A minibinder against a DUF1850 domain-containing protein from Desmospora

Target sequence: MVLLLGCAWLLWPLHMLQVRDVETEEVYFRVPVEESQTVRLSWIHSIERTPWVEEYTVREKQFWLREVRVKSFGAGVDVEAAEVVNRDGWVIMRGMDRSDPALIFRYSTKAEYRLEVEGHLFNLKQRVAHHRPLQVRIETYPRFWLLIQDGGEPDENTPSTNG

Starting binder sequence: SIEEELEELDRKVDEIIRMYKEGRLTAEELRALMEEIREAYMKLRREHPFGYYDEQRQIFKAYDLLEYYLDLLKEKERKQ

Predicted structure:
Amino acid sequence: MVLLLGCAWLLWPLHMLQVRDVETEEVYFRVPVEESQTVRLSWIHSIERTPWVEEYTVREKQFWLREVRVKSFGAGVDVEAAEVVNRDGWVIMRGMDRSDPALIFRYSTKAEYRLEVEGHLFNLKQRVAHHRPLQVRIETYPRFWLLIQDGGEPDENTPSTNG
Amino acid sequence: SIEEELEELDRKVDEIIRMYKEGRLTAEELRALMEEIREAYMKLRREHPFGYYDEQRQIFKAYDLLEYYLDLLKEKERKQ
């Protein structure tokens, strides 16, 4: 009984959010992530030159878009989008009903990209060079994988999958 | 229509990417084409501040790639 429960626990899936360079396949960050956790990506939009904020909920290894915040432009508010609130110069959009298996963006120090998981900010500027193409993806490992990573962080130089 | 304008803008960006990969653009030519894209995008964004989120985001991602290409062209031309 106890041995079977121990083995089952060691094989229990562990989900890791990974920030990977699409061209070199280097993993810059790898952190555990759970269902319903919030992931926020924000930056200065290169065309609009104003802040954009995207907030996601993790579900079934997907990034489900919960909310988009952008600055208001022009004369008034178009209320024909899904659910839209205009507040303090922000346009807040909800109900887009979409998900992505990965968040893909080109890192730019000028765009001030910020990635947060449950409020914890990744220090992208320290690890990622300007213009590197990034992919944020959730990978699954058996829990015993943590035992193999003894002595530190998960193996940041070993790709989990290449496909 | 807005759908037609978004499709045309997307095709324009794809054409610019193709021209860059074929080595047919100077930095100044790319900059001028990117300004055309920016002006068209901002016009659409003001006329339709909501909706078409996927299409607008896709255009932004492609424009961000063009900014990278522009930096590369500027560097190459400075070394000549």
């Amino acid at each position: 009984m106890v041995l079977l429960l121990g083995c089952a626990w060691l094989l229990w899936p562990l989900h890791m959010l990974q920030v990977r360079d699409v061209e070199t396949e280097e993993v810059y960050f790898r952190v555990p992530v759970e269902e319903s956790q919030t992931v926020r990506l924000s930056w200065i939009h290169s065309i609009e030159r104003t802040p954009w904020v995207e907030e996601y909920t993790v579900r079934e290894k997907q990034f489900w878009l919960r909310e988009v915040r952008v600055k208001s432009f022009g004369a008034g508010v178009d209320v024909e989008a899904a659910e839209v609130v205009n507040r303090d110069g922000w346009v807040i959009m909800r109900g887009m009903d979409r998900s992505d298996p990965a968040l893909i963006f080109r890192y730019s120090t000028k765009a001030e990209y910020r990635l947060e998981v449950e409020g914890h900010l990744f220090n992208l500027k320290q690890r990622v060079a300007h213009h590197r193409p990034l992919q944020v993806r959730i990978e699954t490992y058996p829990r015993f994988w943590l035992l193999i990573q003894d002595g530190g962080e998960p193996d940041e130089n070993t790709p989990s999958t290449n496909g | 229509s807005i759908e037609e304008e978004l499709e045309e803008l997307d095709r324009k960006v794809d054409e610019i990417i193709r021209m860059y990969k074929e080595g047919r653009l100077t930095a100044e030519e790319l900059r001028a084409l990117m300004e055309e894209i920016r002006e068209a995008y901002m016009k659409l964004r003001r006329e339709h501040p909501f909706g078409y989120y996927d299409e607008q985001r896709q255009i932004f991602k492609a424009y961000d790639l063009l900014e990278y290409y522009l930096d590369l062209l500027k560097e190459k031309e400075r070394k000549q």

All structures and binding effects described here are computed estimates, and only experiments could confirm them.

Round 1. Arg57Leu/Tyr68Arg comes out behind the starting design in the prediction. Both sites lie in binder helix 3, where Arg57 forms a salt bridge with target Glu54 and Tyr68 rests against target Arg106 and His131. The variant cannot be placed reliably, so its contacts are unknown. Leucine cannot keep the salt bridge, and a new arginine might repel target Arg106, but the two effects are not separated. The starting design remains the baseline.

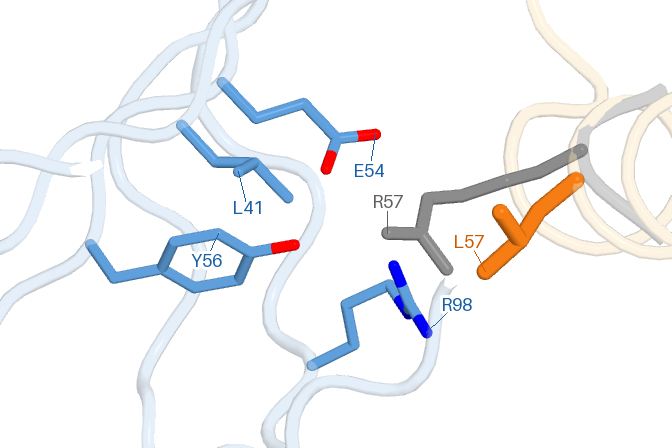
Arg57Leu, with the variant overlaid on the earlier pose, near target Leu41, Glu54, Tyr56 and Arg98 (old side chain gray, new one orange, target residues blue). Throughout, dashed lines are the polar contacts of just the one model drawn; a bond that most other predictions lack is treated as absent in the text.

Round 2. Met42Gln scores below the baseline and is dropped. In binder helix 2, Met42 lies against target loop residues Ile47, Glu48 and Phe73. No dependable binding mode emerges for the variant. Glutamine is similar in length but polar, and probably suits the nonpolar surfaces of Ile47 and Phe73 less well.

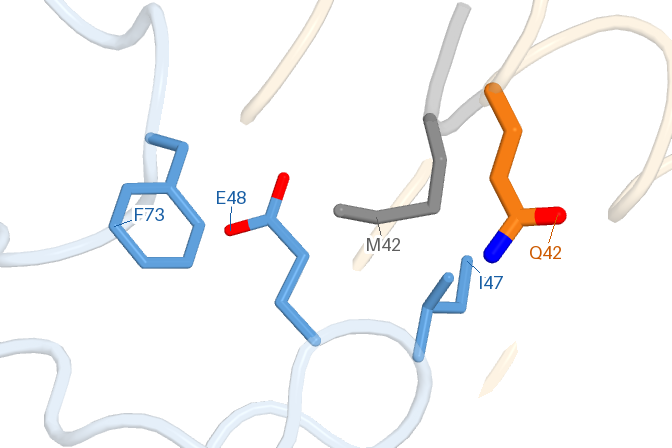
Met42Gln with target Ile47, Glu48 and Phe73.

Round 3. With Glu67Arg, the design falls behind in the prediction. Binder Glu67, in helix 3, only grazes target Ser46, and the variant's position on the target is uncertain. So light a contact does not explain the loss, although the charge reversal or added bulk may matter. Glu67 stays.

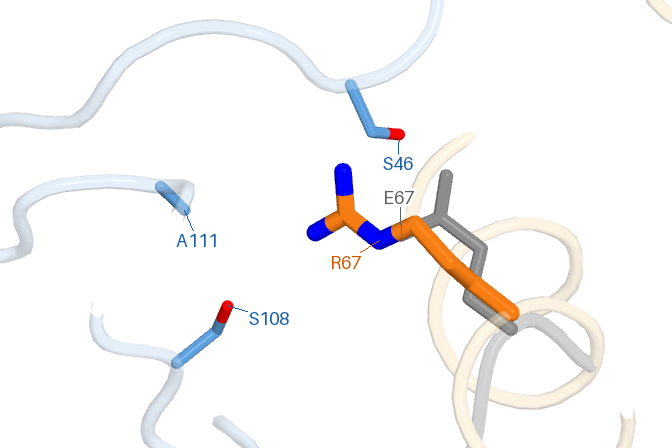
Glu67Arg with target Ser46, Ser108 and Ala111.

Round 4. Arg46Glu scores about level with the baseline. Binder Arg46, in helix 2, has no lasting contact with the target, whereas the glutamate leans on target Phe73. This position appears to tolerate either charge, and the extra contact brings no predicted benefit. The mutation is not retained.

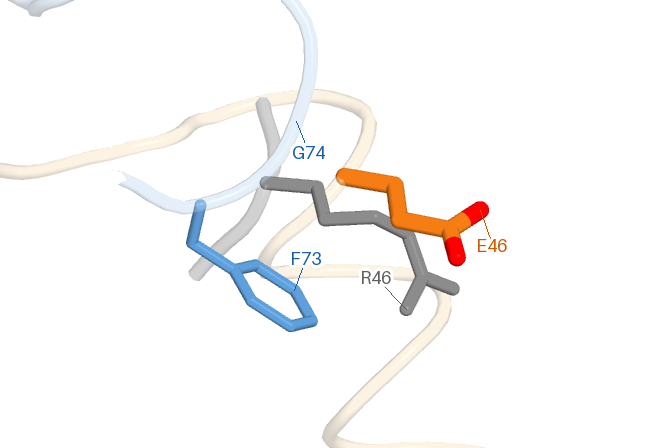
Arg46Glu with target Phe73 and Gly74.

Round 5. Asp64Glu comes out ahead in the prediction. Binder Asp64, in helix 3, merely brushes target Ser46, Arg106 and Tyr113, while Glu64 lies against Tyr113 and hydrogen-bonds to it. The additional methylene probably lets the same carboxylate group reach the tyrosine hydroxyl. Elsewhere, binder Tyr53 settles against target Glu54. The variant becomes the baseline.

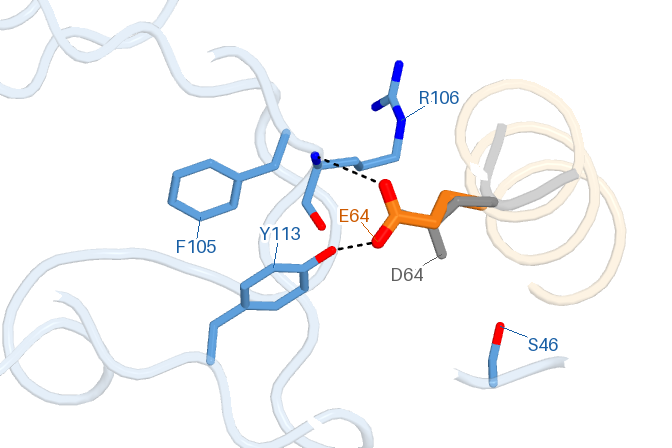
Asp64Glu with target Ser46, Phe105, Arg106 and Tyr113.

Round 6. Lys61Tyr leaves the prediction essentially unchanged. Binder Lys61, in helix 3, makes no consistent target contact at this stage, and the tyrosine meets target strand residues Ile104 and Phe105. Meanwhile, binder Arg45 loses a hydrogen bond to the backbone of target Lys71, which may offset the new nonpolar contact. The baseline keeps Lys61.

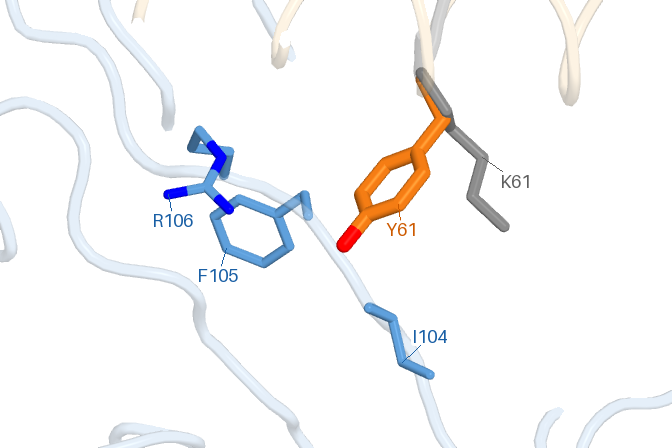
Lys61Tyr with target Ile104, Phe105 and Arg106.

Round 7. Tyr53Met scores below the baseline. In binder helix 3, Tyr53 sits against target Trp52, Glu54 and Val68 and hydrogen-bonds to Glu54. Methionine only skims target Trp52, Glu80 and Arg98, suggesting that a slender, flexible chain fills this site less well than a ring. Binder Arg57 also approaches the like-charged target Arg98, and binder Arg45 and Pro49 lose their contacts with target Lys71 and Val77, respectively. Tyr53 is kept.

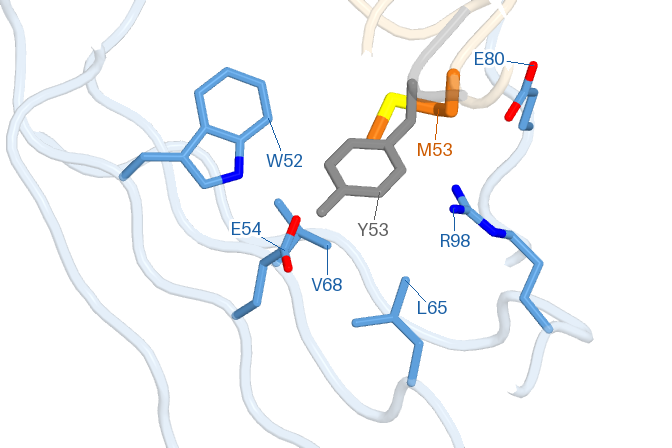
Tyr53Met with target Trp52, Glu54, Leu65, Val68, Glu80 and Arg98.

Round 8. The prediction puts Arg38His behind the baseline. Binder Arg38, in helix 2, hydrogen-bonds to the backbone of target Ile47 and lies along Ile47 and Arg49, despite sharing the latter's charge. The variant has no well-defined placement. Histidine would ease the repulsion but may be too short to make the backbone bond, and it is not adopted.

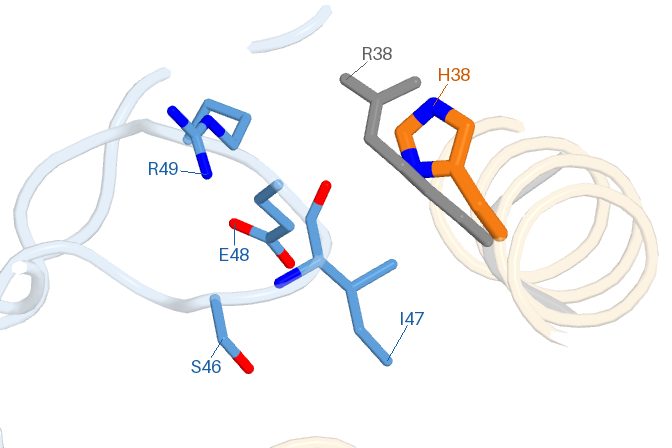
Arg38His with target Ser46, Ile47, Glu48 and Arg49.

Round 9. Gly51Tyr/Tyr53Trp comes out roughly even with the baseline. Gly51, in the binder loop before helix 3, scarcely reaches target Glu80, whereas Tyr51 covers target Val77, Asp78 and Val79. Binder Trp53 keeps contact with target Trp52 and Val68 and extends to Leu65, Met93 and Arg98, but gives up the hydrogen bond to Glu54. Binder Pro49 also leaves target Val77. The gains and losses may cancel, and neither mutation is carried forward.

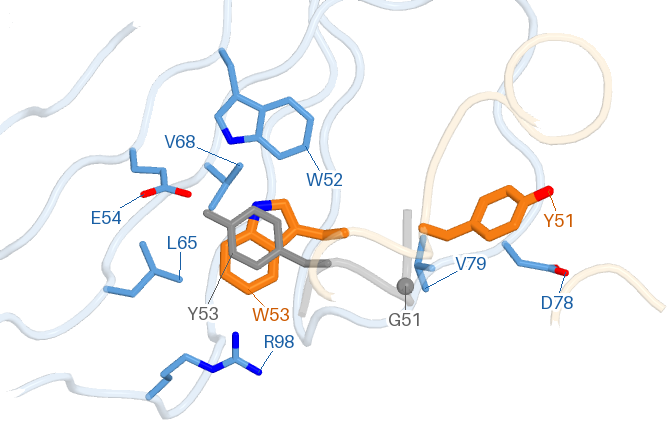
Gly51Tyr/Tyr53Trp with target Trp52, Glu54, Leu65, Val68, Asp78, Val79 and Arg98.

Round 10. Phe60Glu scores far above the baseline. Binder Phe60, in helix 3, rests on target Trp43, His45 and Ser46 without hydrogen bonding. Glu60 stays against Trp43 and His45, hydrogen-bonds to both, and bonds to the backbone of Ser46 as well. Although this patch looks aromatic, its ring and backbone NH groups can donate hydrogen bonds, which likely explains the preference for a carboxylate. Binder Arg57 additionally meets target Trp52, while binder Pro49 parts from target Val77. Glu60 joins Glu64 in the baseline.

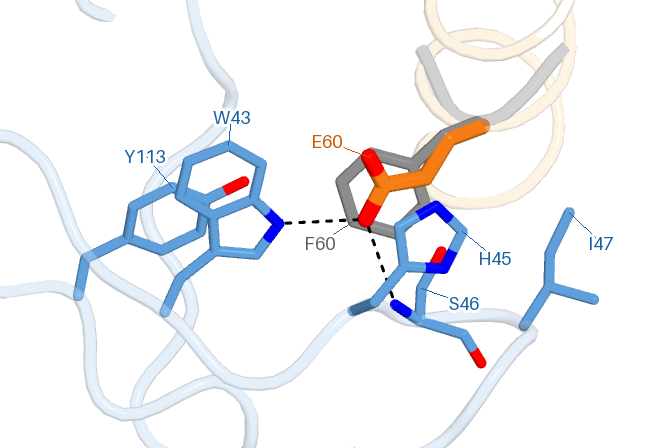
Phe60Glu with target Trp43, His45, Ser46, Ile47 and Tyr113.

Round 11. Arg45Lys/Tyr63Ser lands far behind in the prediction. Binder Arg45, in helix 2, forms a salt bridge with target Glu48, contacts Phe73 and hydrogen-bonds to the backbone of Lys71. Binder Tyr63, in helix 3, covers target Ser46 and Ile47. The variant's arrangement on the target is unresolved. Lysine lacks arginine's broad hydrogen-bonding group and serine removes a ring, so either or both could be responsible. The pair is discarded.

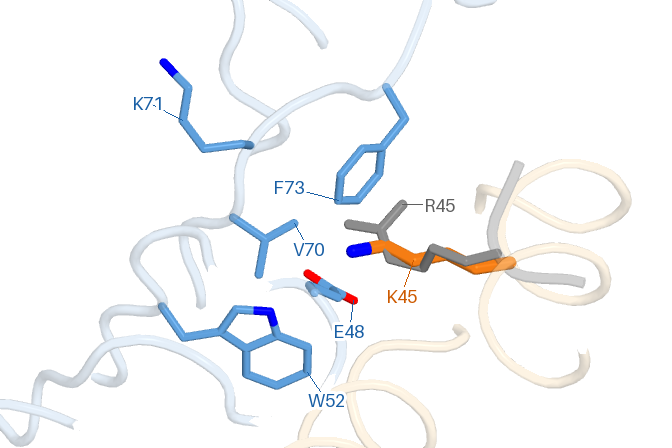
Arg45Lys, with the variant overlaid on the earlier pose, near target Glu48, Trp52, Val70, Lys71 and Phe73.

Round 12. Phe50Tyr/Leu65Thr scores above the baseline. In the binder loop, Phe50 contacts target Trp52 and Met93, while Tyr50 lies instead on target Val84 and Val91. Binder position 65, in helix 3, only grazes target Arg106 before and after. New hydrogen bonds link binder Tyr41 to target His45, binder Arg57 to target Tyr113, and binder Lys61 to the backbone of target Ile104. In exchange, binder Tyr53 leaves target Leu65 and Arg98, and binder Arg57 leaves target Trp52. The gain may reflect this wider resettling and cannot be assigned to either mutation alone. Both enter the baseline.

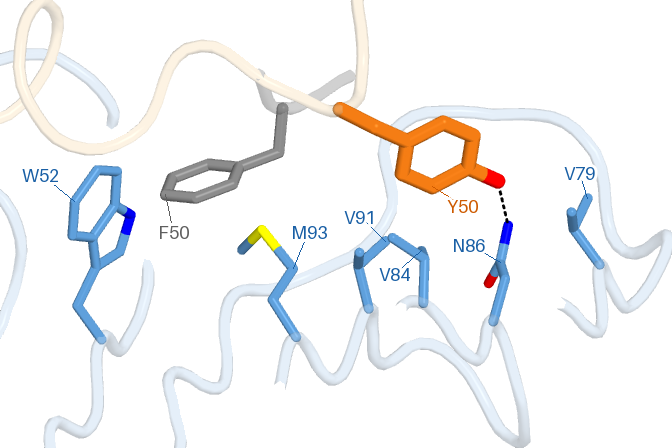
Phe50Tyr with target Trp52, Val79, Val84, Asn86, Val91 and Met93.

Round 13. Glu67Asn comes out behind in the prediction. Either side chain at this binder position makes only glancing contact with target Ser46 and His131. The differences lie elsewhere in the binder: Arg57 trades its hydrogen bond to target Tyr113 for a salt bridge with target Glu54, Glu60 loses its bond to target His45, and Glu64 no longer rests against target Tyr113. Since arginine also scores lower here, the negative charge may help indirectly. Glu67 is retained.

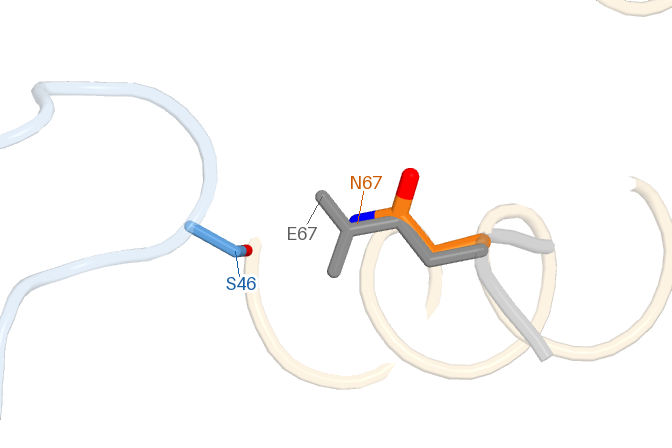
Glu67Asn with target Ser46.

Round 14. Lys61Tyr/Tyr68Lys scores far below the baseline. Binder Tyr61 contacts target Ile104, Phe105 and Arg106 but forfeits the lysine's hydrogen bond to the Ile104 backbone. Binder Lys68 keeps contact with target His131 and gains a salt bridge with target Glu23, yet places a positive charge beside target Arg106, where tyrosine offered a neutral ring. Among other shifts, binder Arg57 again swaps target Tyr113 for Glu54, and binder Glu64 loses its close fit against Tyr113. Charge repulsion may contribute, but this round alone cannot apportion the loss. Neither mutation is kept.

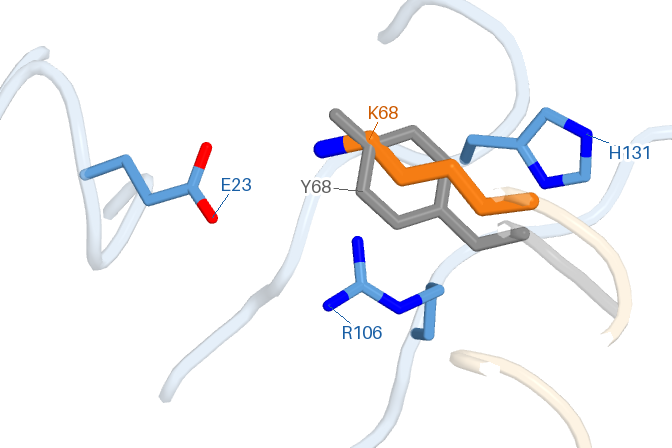
Tyr68Lys with target Glu23, Arg106 and His131.

Round 15. Tyr68Lys on its own comes out far behind in the prediction. The lysine still lies against target Arg106 and His131, with its charge close to the arginine's. Binder Tyr41 and Glu60 lose their hydrogen bonds to target His45, and binder Arg57 turns from target Tyr113 to Trp52 and Glu54. This mutation is therefore sufficient for a large predicted loss and could account for round 14. Together with round 1, it suggests that a cation is a poor substitute for the ring at this site. The baseline is unchanged.

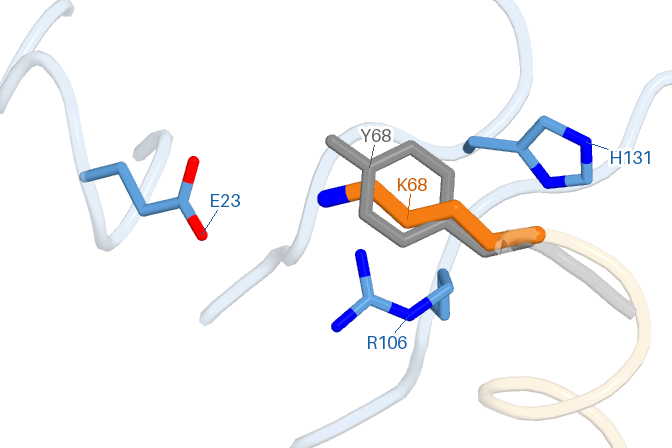
Tyr68Lys as a single mutation, with target Glu23, Arg106 and His131.

The best design is the round 12 variant, which carries Phe50Tyr/Phe60Glu/Asp64Glu/Leu65Thr. It scores far above the starting design, and its interface is predicted with confidence.

Final binder sequence: SIEEELEELDRKVDEIIRMYKEGRLTAEELRALMEEIREAYMKLRREHPYGYYDEQRQIEKAYETLEYYLDLLKEKERKQ

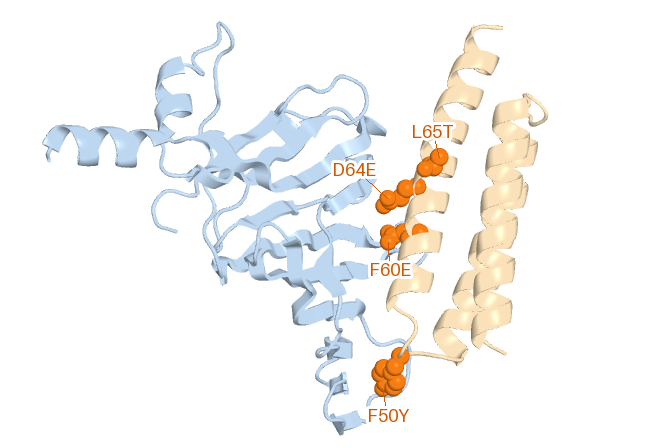
The final complex, with the target pale blue, the binder pale orange and side chains that differ from the start as orange spheres.

Against this target, the predictions favor well-placed hydrogen-bond acceptors on binder helix 3. Glutamate at position 60 engages target Trp43, His45 and the Ser46 backbone, and glutamate at 64 reaches target Tyr113. Binder position 53 favors an aromatic ring against target Trp52 and Val68, and position 68 favors tyrosine against target Arg106 and His131. Binder Tyr50, facing target Val84 and Val91, is supported only in combination with Thr65.

In helix 2, the predictions favor the long hydrogen-bond donor Arg38 at the backbone of target Ile47 and the nonpolar Met42 beside target Phe73. Binder Arg45 and Tyr63 grip the target loop from Ser46 to Glu48 and are best kept, although they are tested only together. The changes to avoid are a positive charge at binder position 68, loss of the ring at 53, a polar amide at 42, a shorter side chain at 38, and removal of the acid at 67. Extra contact through binder positions 46, 51 or 61 brings no predicted gain in the variants tried.